# Substitutions in a minibinder against HypC

The target was the hydrogenase expression/formation protein HypC from Alphaproteobacteria.

Target sequence: MCMGIPMKVREVGFGYAVCDDRGAERIIDTMLVGEVKQDDWLLVFIDAAREVIAEEDALKIRDALKAVQLAMIGDGNLDHLFADLTNVAPAQSDK

Starting minibinder: SRRERRRREIERVLERNARHLRDPRALAERLRRYERFAGRELDDLIEKRKRFPAASPAFDYLIEVARHRKSSIARSLDEVLRQIRAAQ

The predicted pose of the binder on its target:
């Protein structure tokens, strides 16, 4: 299960975008989004973008995701809901 | 290579998009799945908020975002379903 994750667009194609997810390249389906430009921020849900968002909103979402992740890690309770926030496989944390 | 893997991923996305454009019922089913996922995401956030009250402001913001997303998906699904009915 995946939350909406903000990703910055590196490169635009027809019906897809090459995005940066914390340094990793992701190919995101943009079929259901209007115009997308380089350096836009997309709110990615699963493997597809649902909307272009302002950078300010993307940073707020990213900060909120980090805050909830830290609170949950502090209790040693990692949930699959937030698995995409980490660079490691979910559900198998040794914490 | 990275270029080859990137190209293959792009091709997969384009093939899926072409299928959904040819078959609006398949697109509607994909949107139904997304709506169910969005509903579970919203419910999970609401439940997690109760367990981690120190992060309540962050959860409240993410819940607002999740409500918007779920509503947006529902509207897109309704539009596709109307188009399917109009074509019959």
């Amino acid at each position: 299960m995946c939350m909406g994750i903000p990703m910055k667009v590196r490169e635009v194609g027809f019906g897809y975008a090459v995005c940066d997810d914390r340094g990793a390249e992701r190919i995101i389906d943009t079929m259901l989004v209007g115009e997308v430009k380089q350096d836009d921020w997309l709110l990615v849900f699963i493997d597809a973008a649902r909307e272009v968002i302002a950078e300010e909103d993307a940073l707020k979402i990213r900060d909120a995701l980090k805050a909830v992740q830290l609170a949950m890690i502090g209790d040693g309770n990692l949930d699959h809901l937030f698995a995409d926030l980490t660079n490691v496989a979910p559900a198998q944390s040794d914490k | 290579s990275r270029r080859e893997r990137r190209r293959r991923e792009i091709e997969r996305v384009l093939e899926r998009n072409a299928r959904h454009l040819r078959d609006p019922r398949a697109l509607a089913e994909r949107l139904r799945r997304y709506e169910r996922f969005a509903g579970r995401e919203l419910d999970d956030l609401i439940e997690k908020r109760k367990r981690f009250p120190a992060a309540s402001p962050a959860f409240d913001y993410l819940i607002e975002v999740a409500r918007h997303r779920k509503s947006s998906i529902a509207r897109s699904l309704d539009e596709v379903l109307r188009q399917i009915r109009a074509a019959q």

Every structure and binding effect here was computed, and none has been tested experimentally.

## I10V+V13I+Y61R

Let's begin in the binder's first helix, where Ile10 touched target Tyr16 and Ile27, and Val13 touched target Asp29. In its third helix, Tyr61 lay against target Lys60 and Ile61.

In this variant, predicted recognition of the target improved, making it the parent sequence. Val10 kept only target Tyr16, while the longer Ile13 picked up Ile27, perhaps covering that hydrophobic strand residue better. Arg61 met target Ala64 and Lys60 despite the latter's like charge. No substitution could be credited alone.

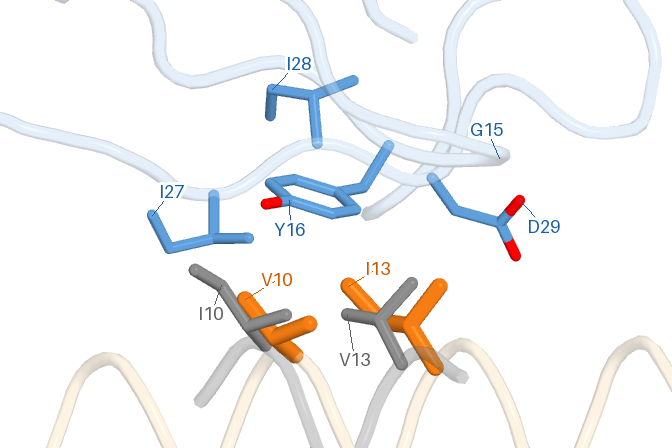
V13I and I10V near target Tyr16, Ile27 and Asp29, with old side chains gray, new ones orange and target residues blue. The close-ups each come from a single predicted structure, whose polar contacts are dashed; a bond that most other predictions lack is treated as absent in the text.

## E9M+E41W

Binder Glu9 touched target Ile27. Glu41, in the second helix, contacted target Cys2 and hydrogen-bonded to the Gly4 backbone.

Looking at E9M+E41W, the computed verdict was unfavorable. Met9 kept the same partner, and Trp41 covered target Met3, Gly4 and Phe45 without the hydrogen bond. Its bulk may have disturbed nearby packing, since binder Tyr34 also lost its bond to target Asp47.

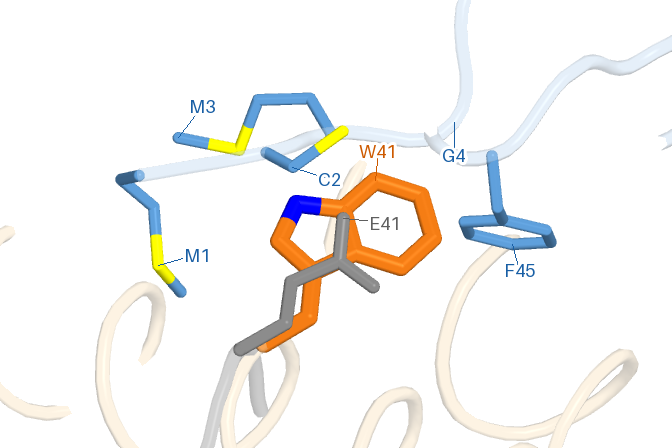
E41W beside target Met3, Gly4 and Phe45.

## I13V+Y34F

Binder Ile13 spanned target Ile27 and Asp29. Tyr34, in the second helix, rested against target Phe45, Ile46 and Ala48 and hydrogen-bonded to Asp47.

In silico, I13V+Y34F was expected to lower affinity. Val13 no longer reached target Ile27, and Phe34, lacking a hydroxyl, lost the Asp47 bond along with the Ala48 contact. Either small deletion could have mattered.

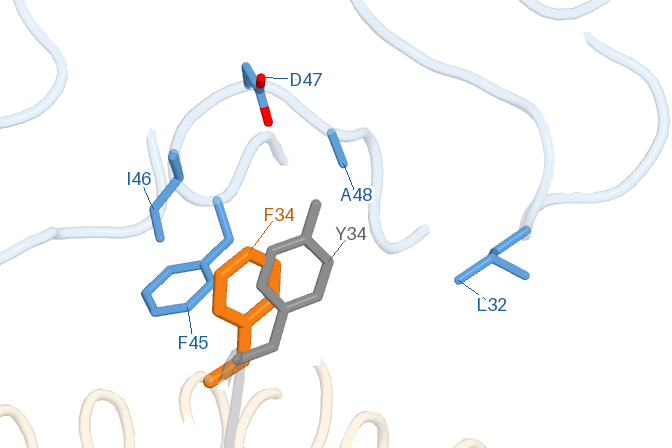
Y34F near target Phe45, Ile46 and Asp47.

## N17L+R51L

Binder Asn17, in the first helix, hydrogen-bonded to target Asp29 and touched Met31. Arg51 only grazed target Asp75 and Asn77.

Against the parent sequence, the predicted outcome was a large loss. Leu17 exchanged the hydrogen bond for contact with target Phe14, and Leu51 found no lasting partner. The missing bond may have contributed, but the contacts hardly explained so large a drop.

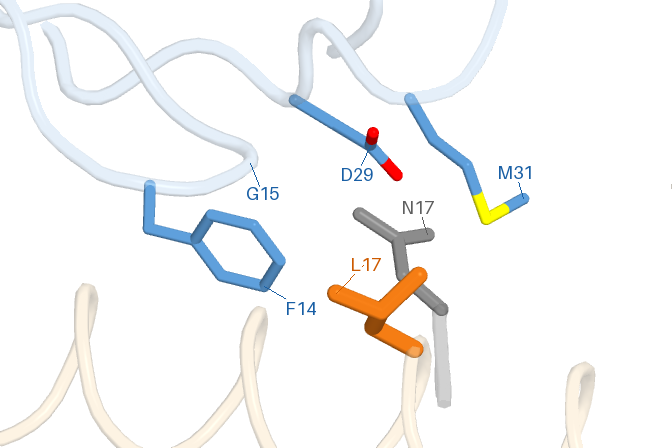
N17L among target Phe14, Asp29 and Met31.

## I13Y+R30N+F52K

Binder Ile13 sat against target Ile27 and Asp29, and second-helix Arg30 formed a salt bridge with that aspartate. Loop residue Phe52 touched target Met72 and Asp75.

Here, predicted recognition was far poorer than in the parent sequence. The variant could not be placed reliably on the target. Crowding by Tyr13, or a charged Lys52 beside target methionine, remained only guesses.

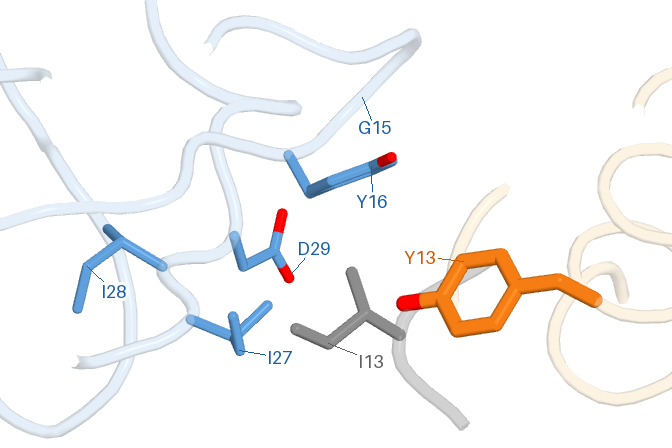
I13Y near target Ile27 and Asp29, with the variant laid onto the earlier design's pose.

## L14M+F52V+R61D

Binder Leu14 brushed target Phe14 and Tyr16, Phe52 touched target Met72 and Asp75, and Arg61 lay by target Lys60 and Ala64.

The computed verdict was strongly unfavorable, again without a trustworthy pose. You might have expected an aspartate to suit target Lys60, but any benefit was hidden. Both variants without a pose lacked Phe52, hinting that its ring mattered.

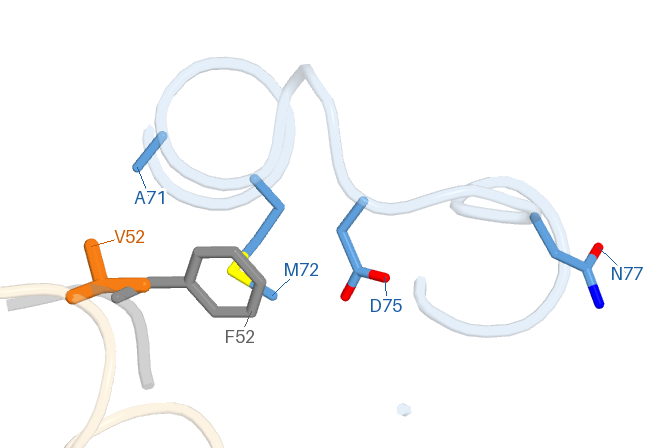
F52V near target Ala71, Met72 and Asp75.

## Y34R+S72D

Binder Tyr34 joined ring packing to its hydrogen bond with target Asp47. Ser72, in the third helix, hydrogen-bonded to target Arg50, including through the backbone.

In silico, this pair was expected to lower affinity sharply. The binder shifted, and Arg34 met target Leu32 and formed a salt bridge with Glu51. Asp72 made no stable contact, despite a charge complementary to Arg50. The new ion pair apparently could not replace the original fit.

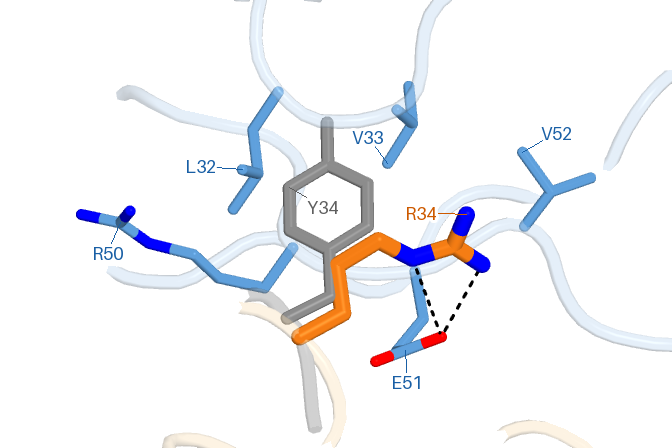
Y34R near target Leu32, Arg50 and Glu51, with the old binder laid onto the new pose.

## L45Q+K48R

In the binder's second helix, Leu45 touched target Met1 and Lys48 leaned against target Met72.

The predicted outcome, relative to the parent sequence, was a large loss. Gln45 still reached Met1, Arg48 merely skimmed both methionines, and binder Glu41 lost its bond to target Gly4. A polar amide probably suited this nonpolar patch less well than leucine.

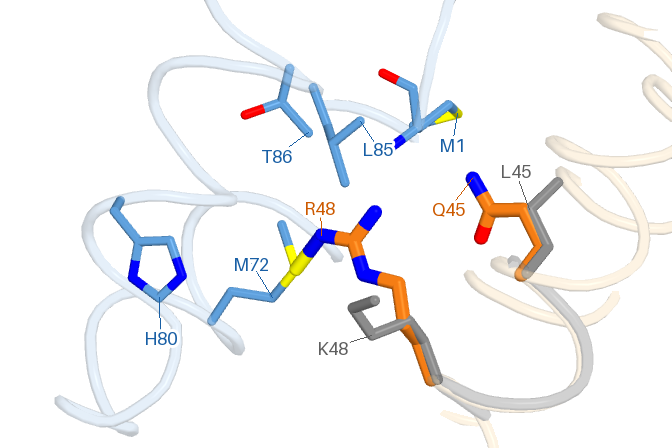
K48R and L45Q near target Met1 and Met72.

## N17M+R69Y

Binder Asn17 bonded to target Asp29 and touched Met31, while third-helix Arg69 rested on target Phe45.

Predicted recognition was about equal to that of the parent sequence, which was retained. Met17 contacted target Phe14, Gly15 and Met31, and Tyr69 added target Arg50. Extra packing may have offset lost hydrogen bonds, so the Asn17 bond did not look indispensable.

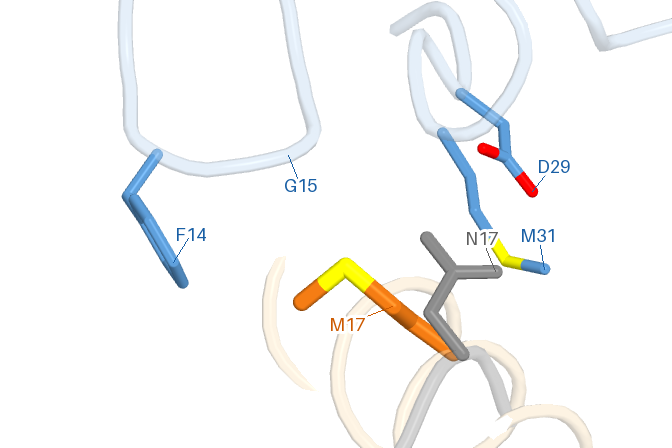
N17M among target Phe14, Gly15, Asp29 and Met31.

## F59W+S76N

In the binder's third helix, Phe59 touched target Val68, and Ser76 hydrogen-bonded to target Arg50.

Looking at F59W+S76N, the computed verdict was favorable, and it became the parent sequence. Trp59 bridged Val68 and Met72 on the target helix, while Asn76 preserved the bond. Binder Asp44 also gained a bond to the target Met1 backbone. The larger ring plausibly covered more hydrophobic surface, though its effect was not isolated.

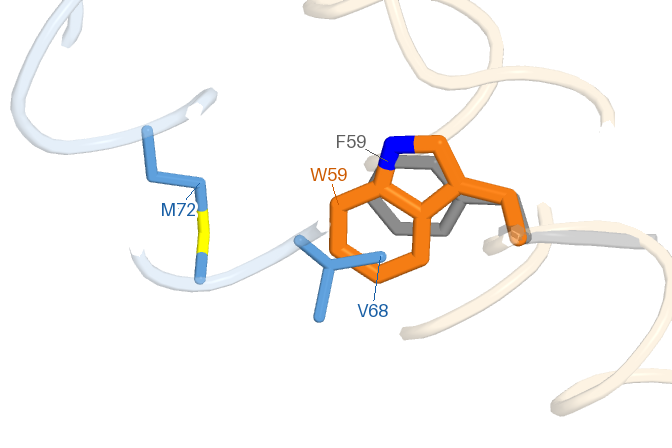
F59W beside target Val68 and Met72.

## R6G+Y34D+S72A

Binder Arg6, in the first helix, formed salt bridges with target Glu11 and Glu25 and touched Val18 and Ile27. Tyr34 engaged target Ile46 and Asp47, and Ser72 bonded to target Arg50.

In silico, this variant was expected to bind much more weakly. Gly6 lost both salt bridges, and Ala72 had no persistent partner. Asp34 paired with target Arg50, but that presumably could not repay losses across all three helices.

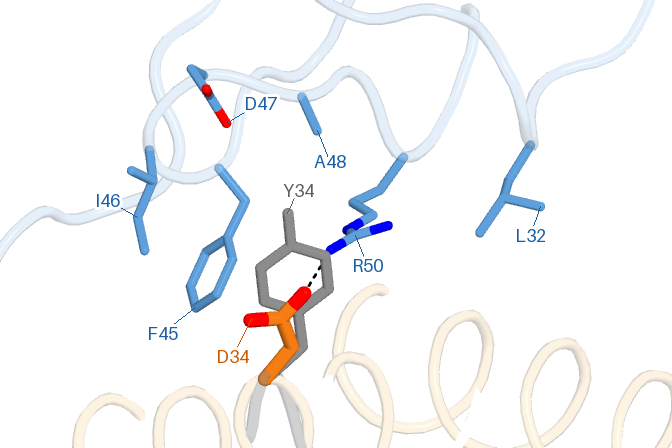
Y34D near target Ile46, Asp47 and Arg50.

## H20A+L21F+R30Q

Binder His20 grazed target Met31, Leu21 sat against it, and Arg30 paired with target Asp29.

Compared with the parent sequence, the predicted outcome was a large loss. Ala20 touched Met31, but Phe21 lost contact and Gln30 scarcely reached Asp29. Glutamine may have fallen short by offering neither charge nor hydrophobic coverage.

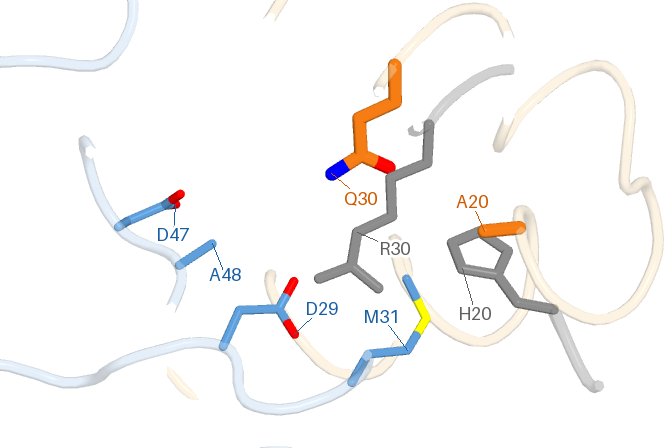
R30Q and H20A near target Asp29 and Met31.

## R30L+A38P

In the binder's second helix, Arg30 held its salt bridge to target Asp29, and Ala38 touched target Phe45.

Predicted recognition was far poorer than in the parent sequence. Leu30 reached target Leu32, but Pro38 lost contact, the pose moved, and binder Tyr34 let go of target Ile46 and Asp47. Proline lacks the backbone hydrogen that a helix needs, making distortion a likely explanation.

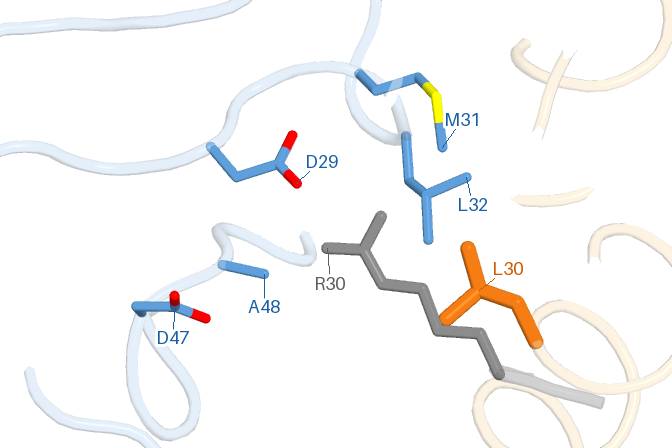
R30L near target Asp29 and Leu32.

## R30W+R69L

Again we had binder Arg30 paired with target Asp29, and binder Arg69 lay against target Phe45.

The computed verdict was favorable, giving a new parent sequence. Trp30 covered target Leu32 and Ala48, and Leu69 met target Leu43 and Arg50. Binder Arg12 gained a salt bridge to target Asp47, while Glu41 lost its bonds to the target backbone. Broader nonpolar packing seemed to outweigh the lost polar contacts, though either substitution could have been responsible.

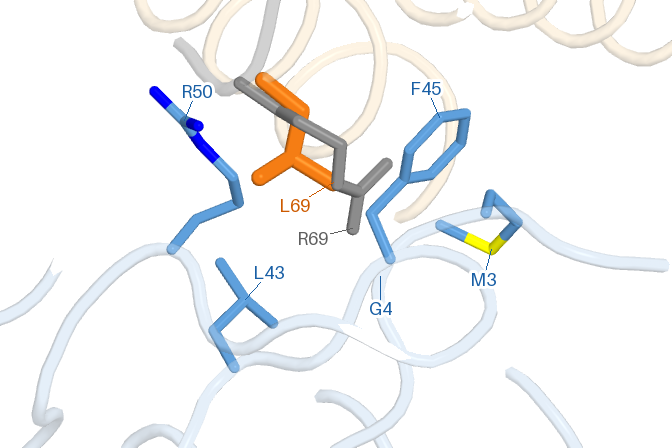
R69L among target Leu43, Phe45 and Arg50.

## L14M+S72F

Binder Leu14 lightly touched target Phe14 and Tyr16, and Ser72 hydrogen-bonded to target Arg50.

In silico, L14M+S72F was expected to lower affinity. Met14 remained peripheral. Phe72 lay against Arg50, but the hydrogen bonds from both position 72 and binder Asn76 disappeared. That arginine seemed to prefer small, neutral polar partners here.

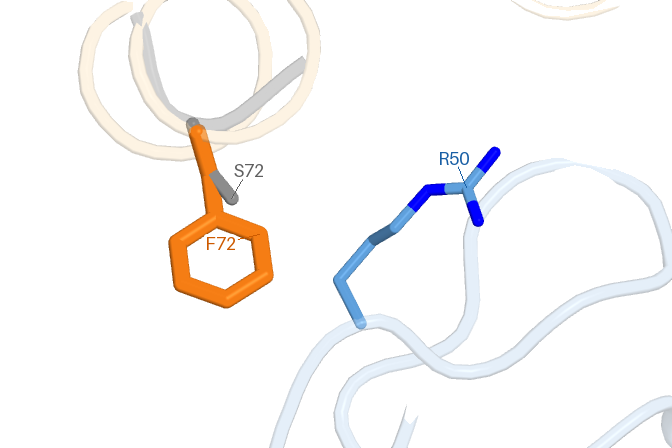
S72F beside target Arg50.

## W59F+V65A

In the binder's third helix, Trp59 spanned target Val68 and Met72, and Val65 touched target Leu43 and Ile61.

With the parent sequence as the comparison, the predicted outcome was a loss. Phe59 gave up Met72 and Ala65 gave up Leu43, so the smaller side chains probably left hydrophobic surface underfilled.

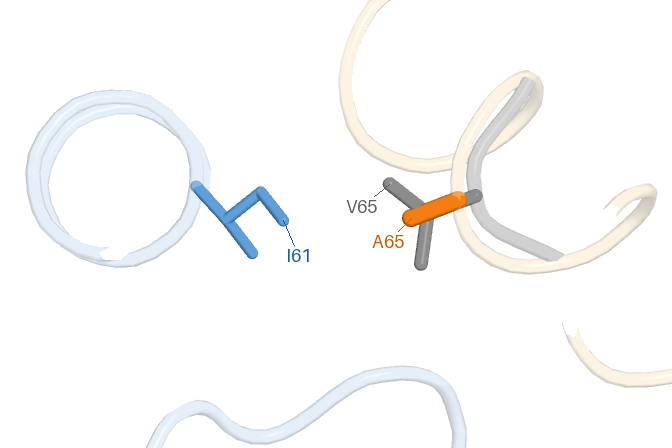
V65A beside target Ile61, with the old binder laid onto the new pose.

## The final design and the target's preferences

The best design carried I10V+V13I+R30W+F59W+Y61R+R69L+S76N. It had a confidently modeled interface and was predicted to bind far better than the start.

Final sequence: SRRERRRREVERILERNARHLRDPRALAEWLRRYERFAGRELDDLIEKRKRFPAASPAWDRLIEVARHLKSSIARNLDEVLRQIRAAQ

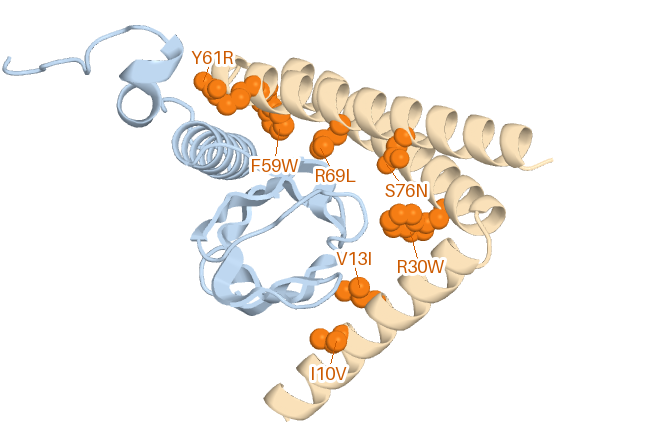
The final complex, with the target pale blue, the binder pale orange and side chains that differ from the start as orange spheres.

So what did this target want? The predictions favored broad hydrophobic coverage: binder Ile13 on target Ile27, Trp30 over Leu32 and Ala48, and Trp59 across Val68 and Met72. Binder Leu45 and Phe52 met target methionines, while Leu62, Val65 and Leu69 supplied further aliphatic packing.

Around that packing, the favored designs kept specific polar partners: binder Arg6 for target Glu11 and Glu25, Arg12 and Arg16 for Asp47, and Ser72 and Asn76 for Arg50. Binder Tyr34 did both jobs, with its ring against target Phe45 and Ile46 and its hydroxyl at Asp47.

The predictions argued against replacing Tyr34, Phe52 or Ser72, shrinking the side chains at 59 and 65, putting proline in the second helix, or trading an established fit for a tempting charge pair. Because every variant combined substitutions, these preferences remained inferences from combinations.